Q: What is the target?

A: It is 8-oxo-dGTP diphosphatase from Actinomycetes. The site is an exposed strand edge beside a largely hydrophobic patch.

Q: Here is the target sequence: MPEERGQYLAGAFAFVFDQSGRFLLLEERADRRKYMFDLPGGTLQPFEEPIAGLRREVREETGIEIGSVSPLCHLKYDVHDSGQPILVAFYVAQAVSSSVQLSTEHAGHRWITREEYDTNQYTVSLANEETRRLLDTYPHSDFILQ

And here is the starting 72-residue minibinder: MSDEKLFEFILEIAQLAPNGSGIVTLEISFPDDDISVYLEITGSEELAEEIAEMLKEKLGVEEVEIVLREEE

Computed backbone of the complex, before any changes:
Amino acid sequence: MPEERGQYLAGAFAFVFDQSGRFLLLEERADRRKYMFDLPGGTLQPFEEPIAGLRREVREETGIEIGSVSPLCHLKYDVHDSGQPILVAFYVAQAVSSSVQLSTEHAGHRWITREEYDTNQYTVSLANEETRRLLDTYPHSDFILQ
Amino acid sequence: MSDEKLFEFILEIAQLAPNGSGIVTLEISFPDDDISVYLEITGSEELAEEIAEMLKEKLGVEEVEIVLREEE
């Protein structure tokens, strides 16, 4: 059947850093779940390369152009609550500009430090302990991104 | 290997599990040049080992952490 192509979801997300070493979180709308945040990124189009999709989604969501993007940092295959397989890639990226122009998908945004993330109760969609460990690598992110 | 090719590989091995319930979770972490692989899977021990060996060869790692779930 022609519609069978939608049975697999693939996405790309990133810790997007500004020049000061803060990374961007997007606030979910209040009518979905309070205190839930998203990393910039989203679902890939068919046959779209993951980093190309990341750049497109970040631009659409935030108006931000990202410059350098790391090699793939973390990959997670899981089954969505709908029963649909989902494959999610995680990257580290550097924003060219930190001026955010949000789409209607999100209620707000925050540029936060690793320390703020560690000391506050941020719940980030799709993130887990393994993706949090990407931030442990980030005292070294400059030479990864450069 | 490109990220797209890796995606294709992961989706291909996910289809090896009969009844569509094989791989529950697969996580691969790359930072620090120390690739780690975690595989949670239902099915036989033979299937789990087969998938783990495919992962080891493709990713160039010596170990895959495997959690085998009981089939119902």

How do they meet?

A: All structures and binding outcomes here are computed, not measured. The binder's first helix covers the patch, including target Leu75 and Leu87, while its first strand and the following loop pair with the backbone of target Cys73, Leu75 and Tyr77.

Q: How would you classify F7L+F30W?

A: Predicted to reduce affinity. Binder Phe7 reaches from the helix to target Ala10, Leu44, Pro50, Leu75, Leu87 and Ala89, whereas leucine only grazes Leu87. In the binder's loop, Trp30 adds contacts with target His74 and Leu75. The emptied pocket probably outweighs that gain, though neither substitution is isolated.

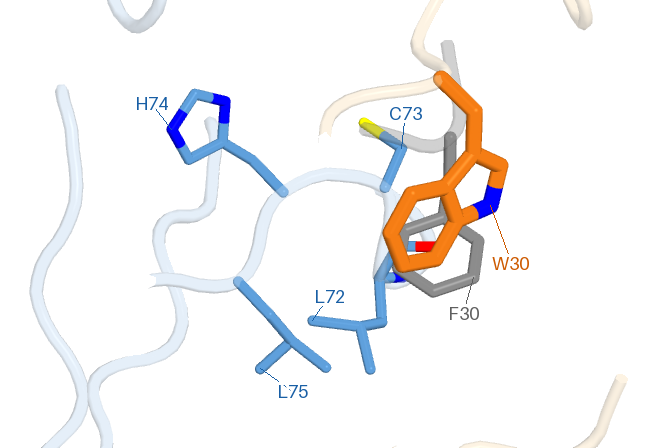
F30W, with the old side chain gray, the new one orange, and target Leu72, Cys73, His74 and Leu75 blue. In every panel, a dashed line is a polar contact in that particular model; some don't hold up in repeat predictions, and the text doesn't count them.

Q: What would you anticipate from L11Y+L26E?

A: A steep predicted decline. Binder Leu11 rests against target Tyr8 and Leu87, and binder Leu26 pairs with the backbone of target Tyr77. The mutant cannot be placed reliably, so helix crowding or an unwelcome charge on the strand are only possibilities.

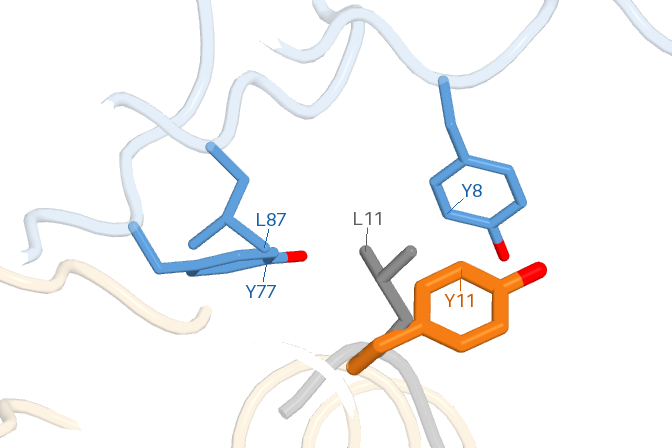
L11Y laid onto the baseline pose, beside target Tyr8, Tyr77 and Leu87.

Q: Would A14F make a stronger or weaker binder?

A: Much weaker, as modelled. This helix position keeps target Tyr77 and gains Tyr8, but binder Ile10 and Ile23 lose their hold on that Tyr77. The bulky ring seems to disrupt its neighbors' fit.

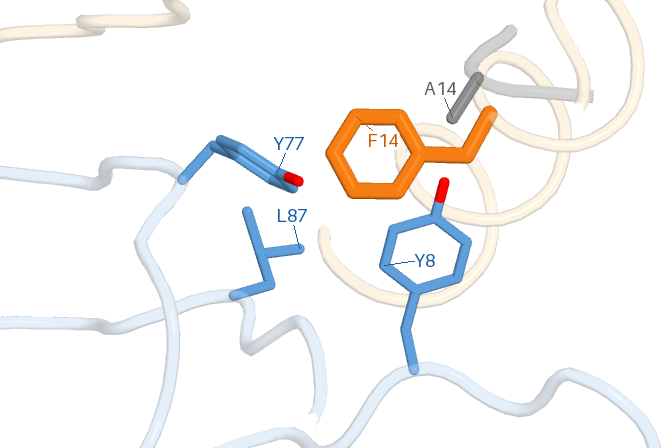
A14F beside target Tyr8, Tyr77 and Leu87.

Q: Does E27R enhance affinity, reduce it, or neither?

A: It sharply reduces predicted affinity. On the binder's strand, Glu27 hydrogen-bonds to target His74 and Asn128 and lies against Lys76. Arginine yields no dependable pose, perhaps because a positive charge sits poorly beside lysine.

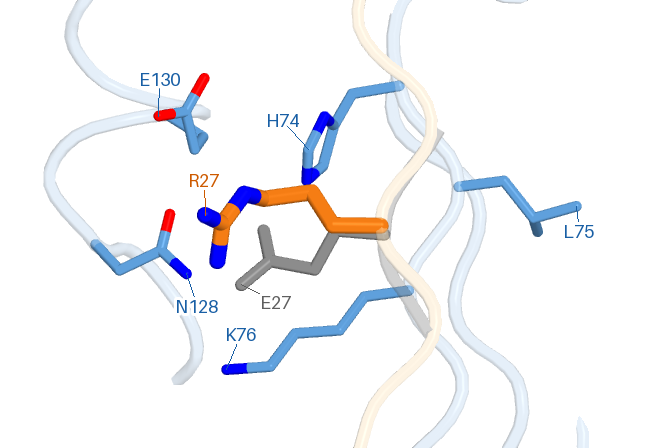
E27R laid onto the baseline pose, near target His74, Lys76 and Asn128.

Q: What should I expect from F30D?

A: A large drop in computed binding. The binder's loop residue Phe30 covers target Leu72 and Cys73, and with aspartate no convincing arrangement emerges. A carboxylate is probably costly to strip of water against that nonpolar surface.

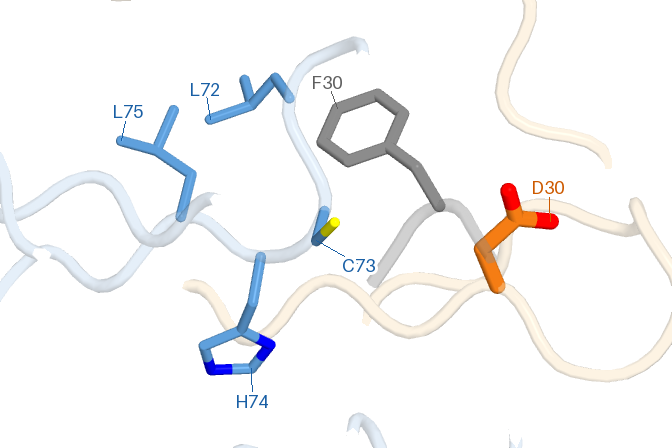
F30D laid onto the baseline pose, beside target Leu72 through Leu75.

Q: Is D3R stronger or weaker?

A: Far weaker, by prediction. Early in the binder's helix, Asp3 nestles against target Pro50 and Leu72 and hydrogen-bonds to Tyr91. The mutant's placement is uncertain, but arginine may be too long for this niche.

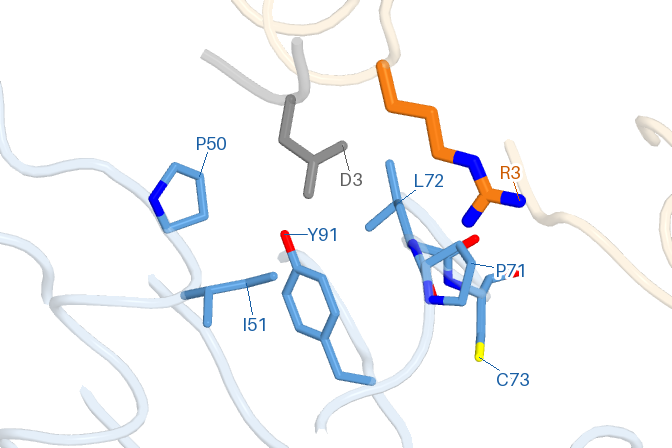
D3R laid onto the baseline pose, near target Pro50, Leu72 and Tyr91.

Q: How does D3P classify?

A: As strongly affinity-reducing in the model. Proline keeps target Pro50 but loses Leu72 and the bond to Tyr91, for which its side chain has no polar group.

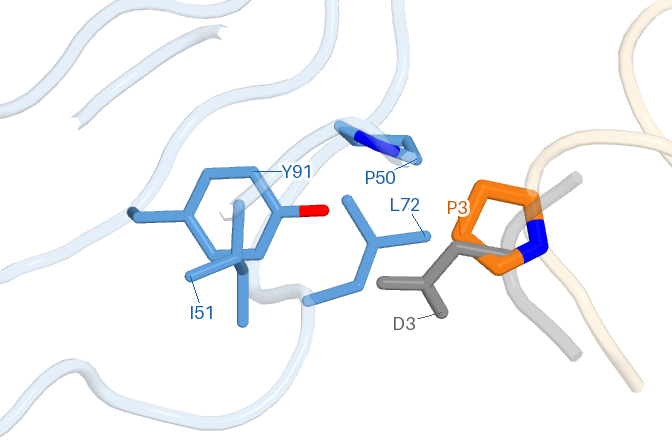
D3P beside target Pro50, Leu72 and Tyr91.

Q: What outcome would E27W have?

A: A marked decline is predicted. Tryptophan touches target His74, Glu130 and Arg133, but gives up glutamate's hydrogen bonds and its contact with Lys76. Binder Ile28 also loses its backbone bond to target His74. Bulk apparently cannot replace those polar interactions.

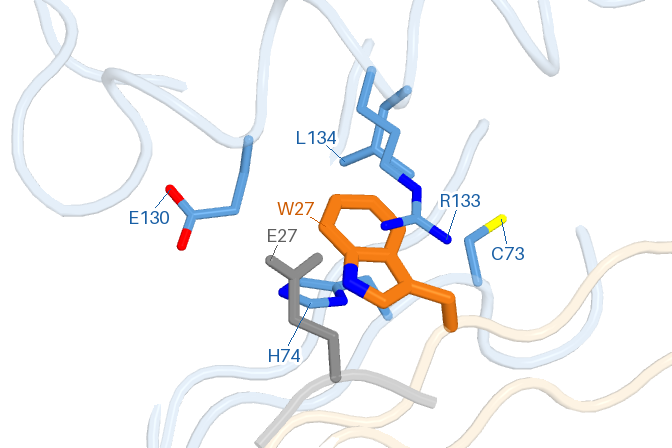
E27W with the old binder laid onto the new pose, near target His74, Glu130 and Arg133.

Q: Would you call D3N+L11I stronger or weaker?

A: Neither; it is predicted to be comparable, and is not kept. Binder Asn3 preserves aspartate's contacts, including the bond to target Tyr91, suggesting that shape and hydrogen bonding matter more than charge. Binder Ile11 adds target Tyr77 and Pro85 without evident benefit.

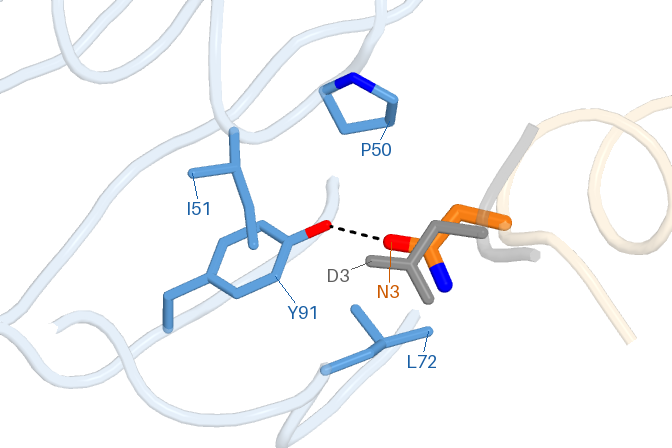
D3N beside target Pro50, Leu72 and Tyr91.

Q: Where does I23V fall?

A: About neutral for computed affinity, so the starting design remains the baseline. Both branched side chains reach target Tyr77 from this binder loop, so the extra carbon seems dispensable.

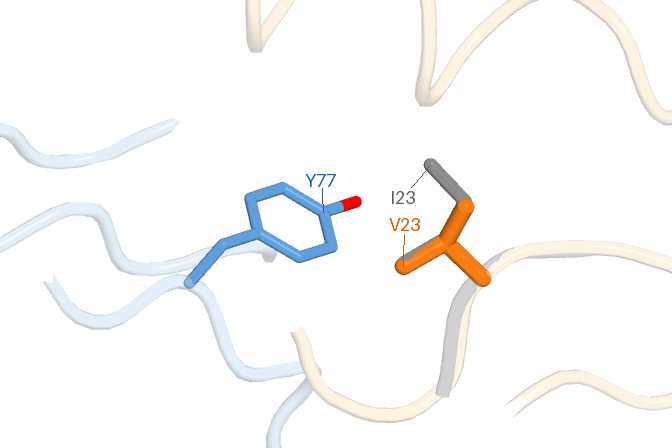
I23V beside target Tyr77.

Q: What do you anticipate for D3G?

A: A severe decline in predicted binding, with no trustworthy pose. Glycine has no side chain to meet target Pro50, Leu72 or Tyr91, and it may also loosen the start of the helix.

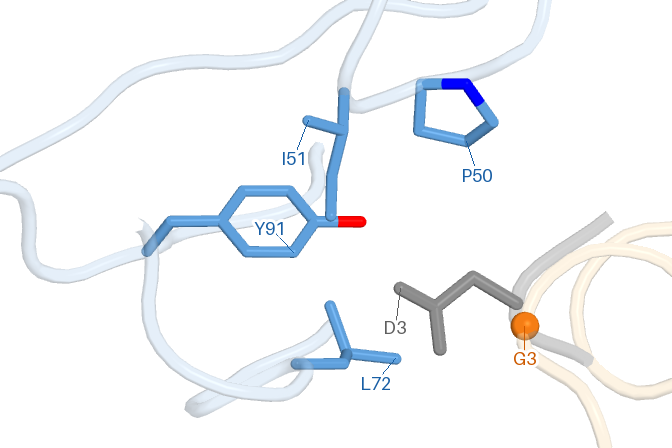
D3G beside target Pro50, Leu72 and Tyr91.

Q: Would V24I+L26I be stronger or weaker?

A: Stronger, as predicted, and it becomes the baseline. Both strand positions keep their roles: binder Ile24 skims target Tyr77 through Val79, and binder Ile26 pairs with that Tyr77's backbone. Binder Leu11 gains target Tyr77 and binder Thr25 gains target Asp78, while some other contacts lapse. Isoleucine favors strands and may steady this one, but the contacts offer no clear explanation.

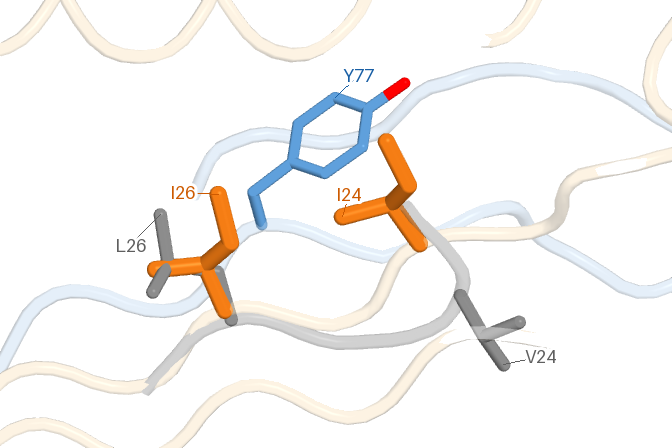
V24I+L26I beside target Tyr77.

Q: How would you classify L6A+I28V?

A: As greatly reducing modelled affinity. In the binder's helix, Leu6 leans on target Leu75, which alanine hardly reaches. On the binder's strand, Val28 keeps isoleucine's backbone bonds to target His74 and Leu75. Trimming both side chains may leave that leucine poorly covered, though their effects cannot be separated.

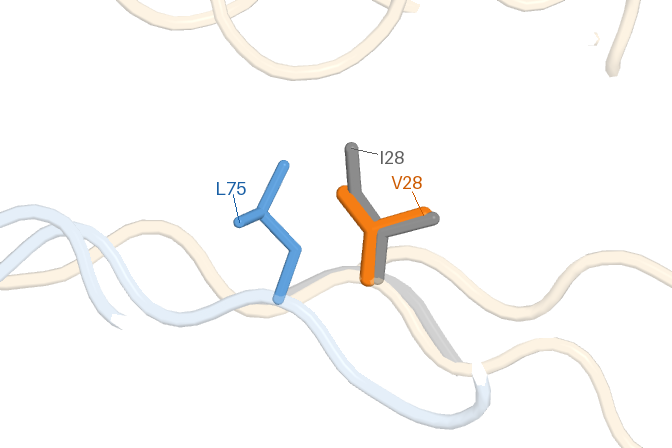
I28V beside target Leu75.

Q: What would E27N+I28V do to binding?

A: A decline is predicted. Binder Asn27 still hydrogen-bonds to target His74 but loses Asn128 and Lys76. Binder Val28 stays paired with target Leu75 but loses the backbone bond to His74. The thinner polar network is a plausible cause, and either substitution could contribute.

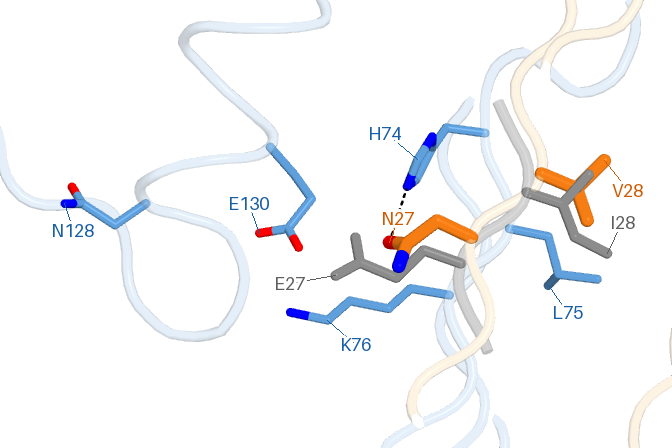
E27N+I28V near target His74, Leu75, Lys76 and Asn128.

Q: Does L11A make a stronger or weaker binder?

A: A stronger one in the model, and it joins the baseline. Alanine keeps target Tyr8 while giving up leucine's contacts with Tyr77 and Leu87. Meanwhile, binder Ser21 gains hydrogen bonds to target Asp81 and the Val79 backbone, and the backbone of binder Phe30 gains one to target Tyr138. The smaller side chain may let the binder settle into those bonds.

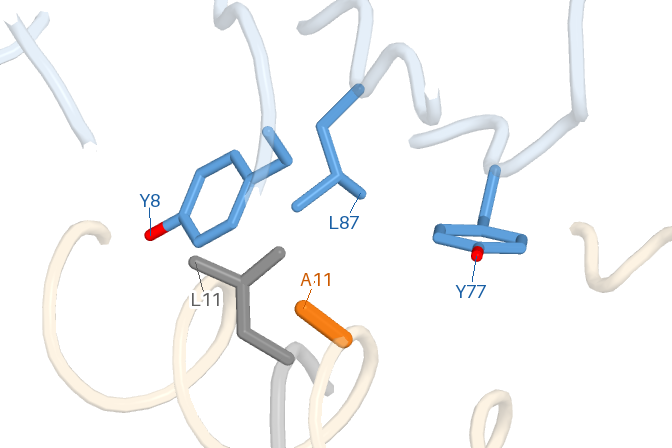
L11A beside target Tyr8, Tyr77 and Leu87.

Q: On this baseline, is E27N+I28V enhancing, reducing or neutral?

A: It reduces computed affinity sharply. Binder Asn27 now keeps the bonds to target His74 and Asn128, though it again loses Lys76, and binder Val28 keeps both backbone bonds. However, binder Ser21 loses its new bonds, and binder Phe30 no longer rests on target Cys73. Hydrogen bonding alone may not suffice at position 27; glutamate's length or charge could matter, as could isoleucine's bulk at 28.

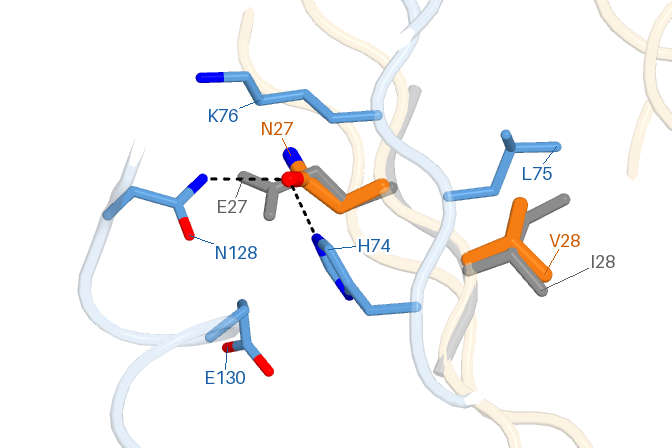
E27N+I28V beside target His74, Leu75, Lys76 and Asn128.

Q: Which design comes out best overall?

A: The one carrying L11A+V24I+L26I. It is predicted to bind far better than the start, and its interface is modelled with confidence. Its sequence is: MSDEKLFEFIAEIAQLAPNGSGIITIEISFPDDDISVYLEITGSEELAEEIAEMLKEKLGVEEVEIVLREEE

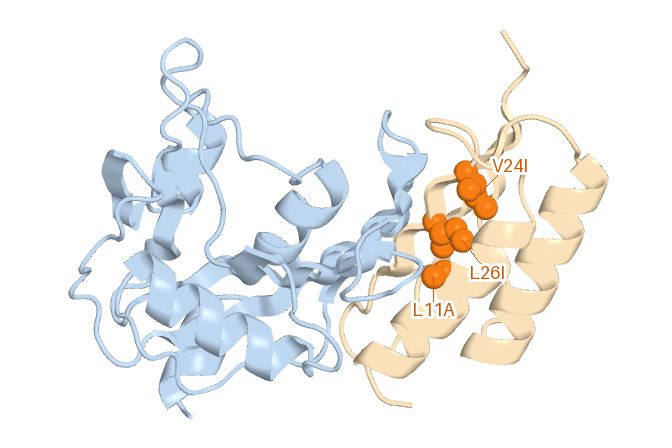
The whole final complex, with the target pale blue, the binder pale orange, and the side chains changed by L11A+V24I+L26I as orange spheres.

Q: So what does this target want from a binder?

A: The predictions favor backbone pairing along target Cys73 to Tyr77, with a helix covering the neighboring hydrophobic patch. On that helix, binder Phe7 fills the pocket, Leu6 and Ile10 supply aliphatic cover, and alanine suits positions 11 and 14. Binder position 3 prefers a short polar side chain, aspartate or probably asparagine, that can bond to target Tyr91.

Along the binder's strand and adjoining loop, they favor isoleucines at 24 and 26 as a pair, Ile28 left in place, glutamate at 27 facing target His74, Lys76 and Asn128, and phenylalanine at 30 over target Leu72 and Cys73.

They disfavor arginine, proline or glycine at binder position 3, a bulky ring at 14, arginine or tryptophan at 27, and aspartate at 30. Shrinking positions 6, 7, 27 or 28, or placing tyrosine at 11 or glutamate at 26, also looks risky, though that evidence comes only from paired substitutions.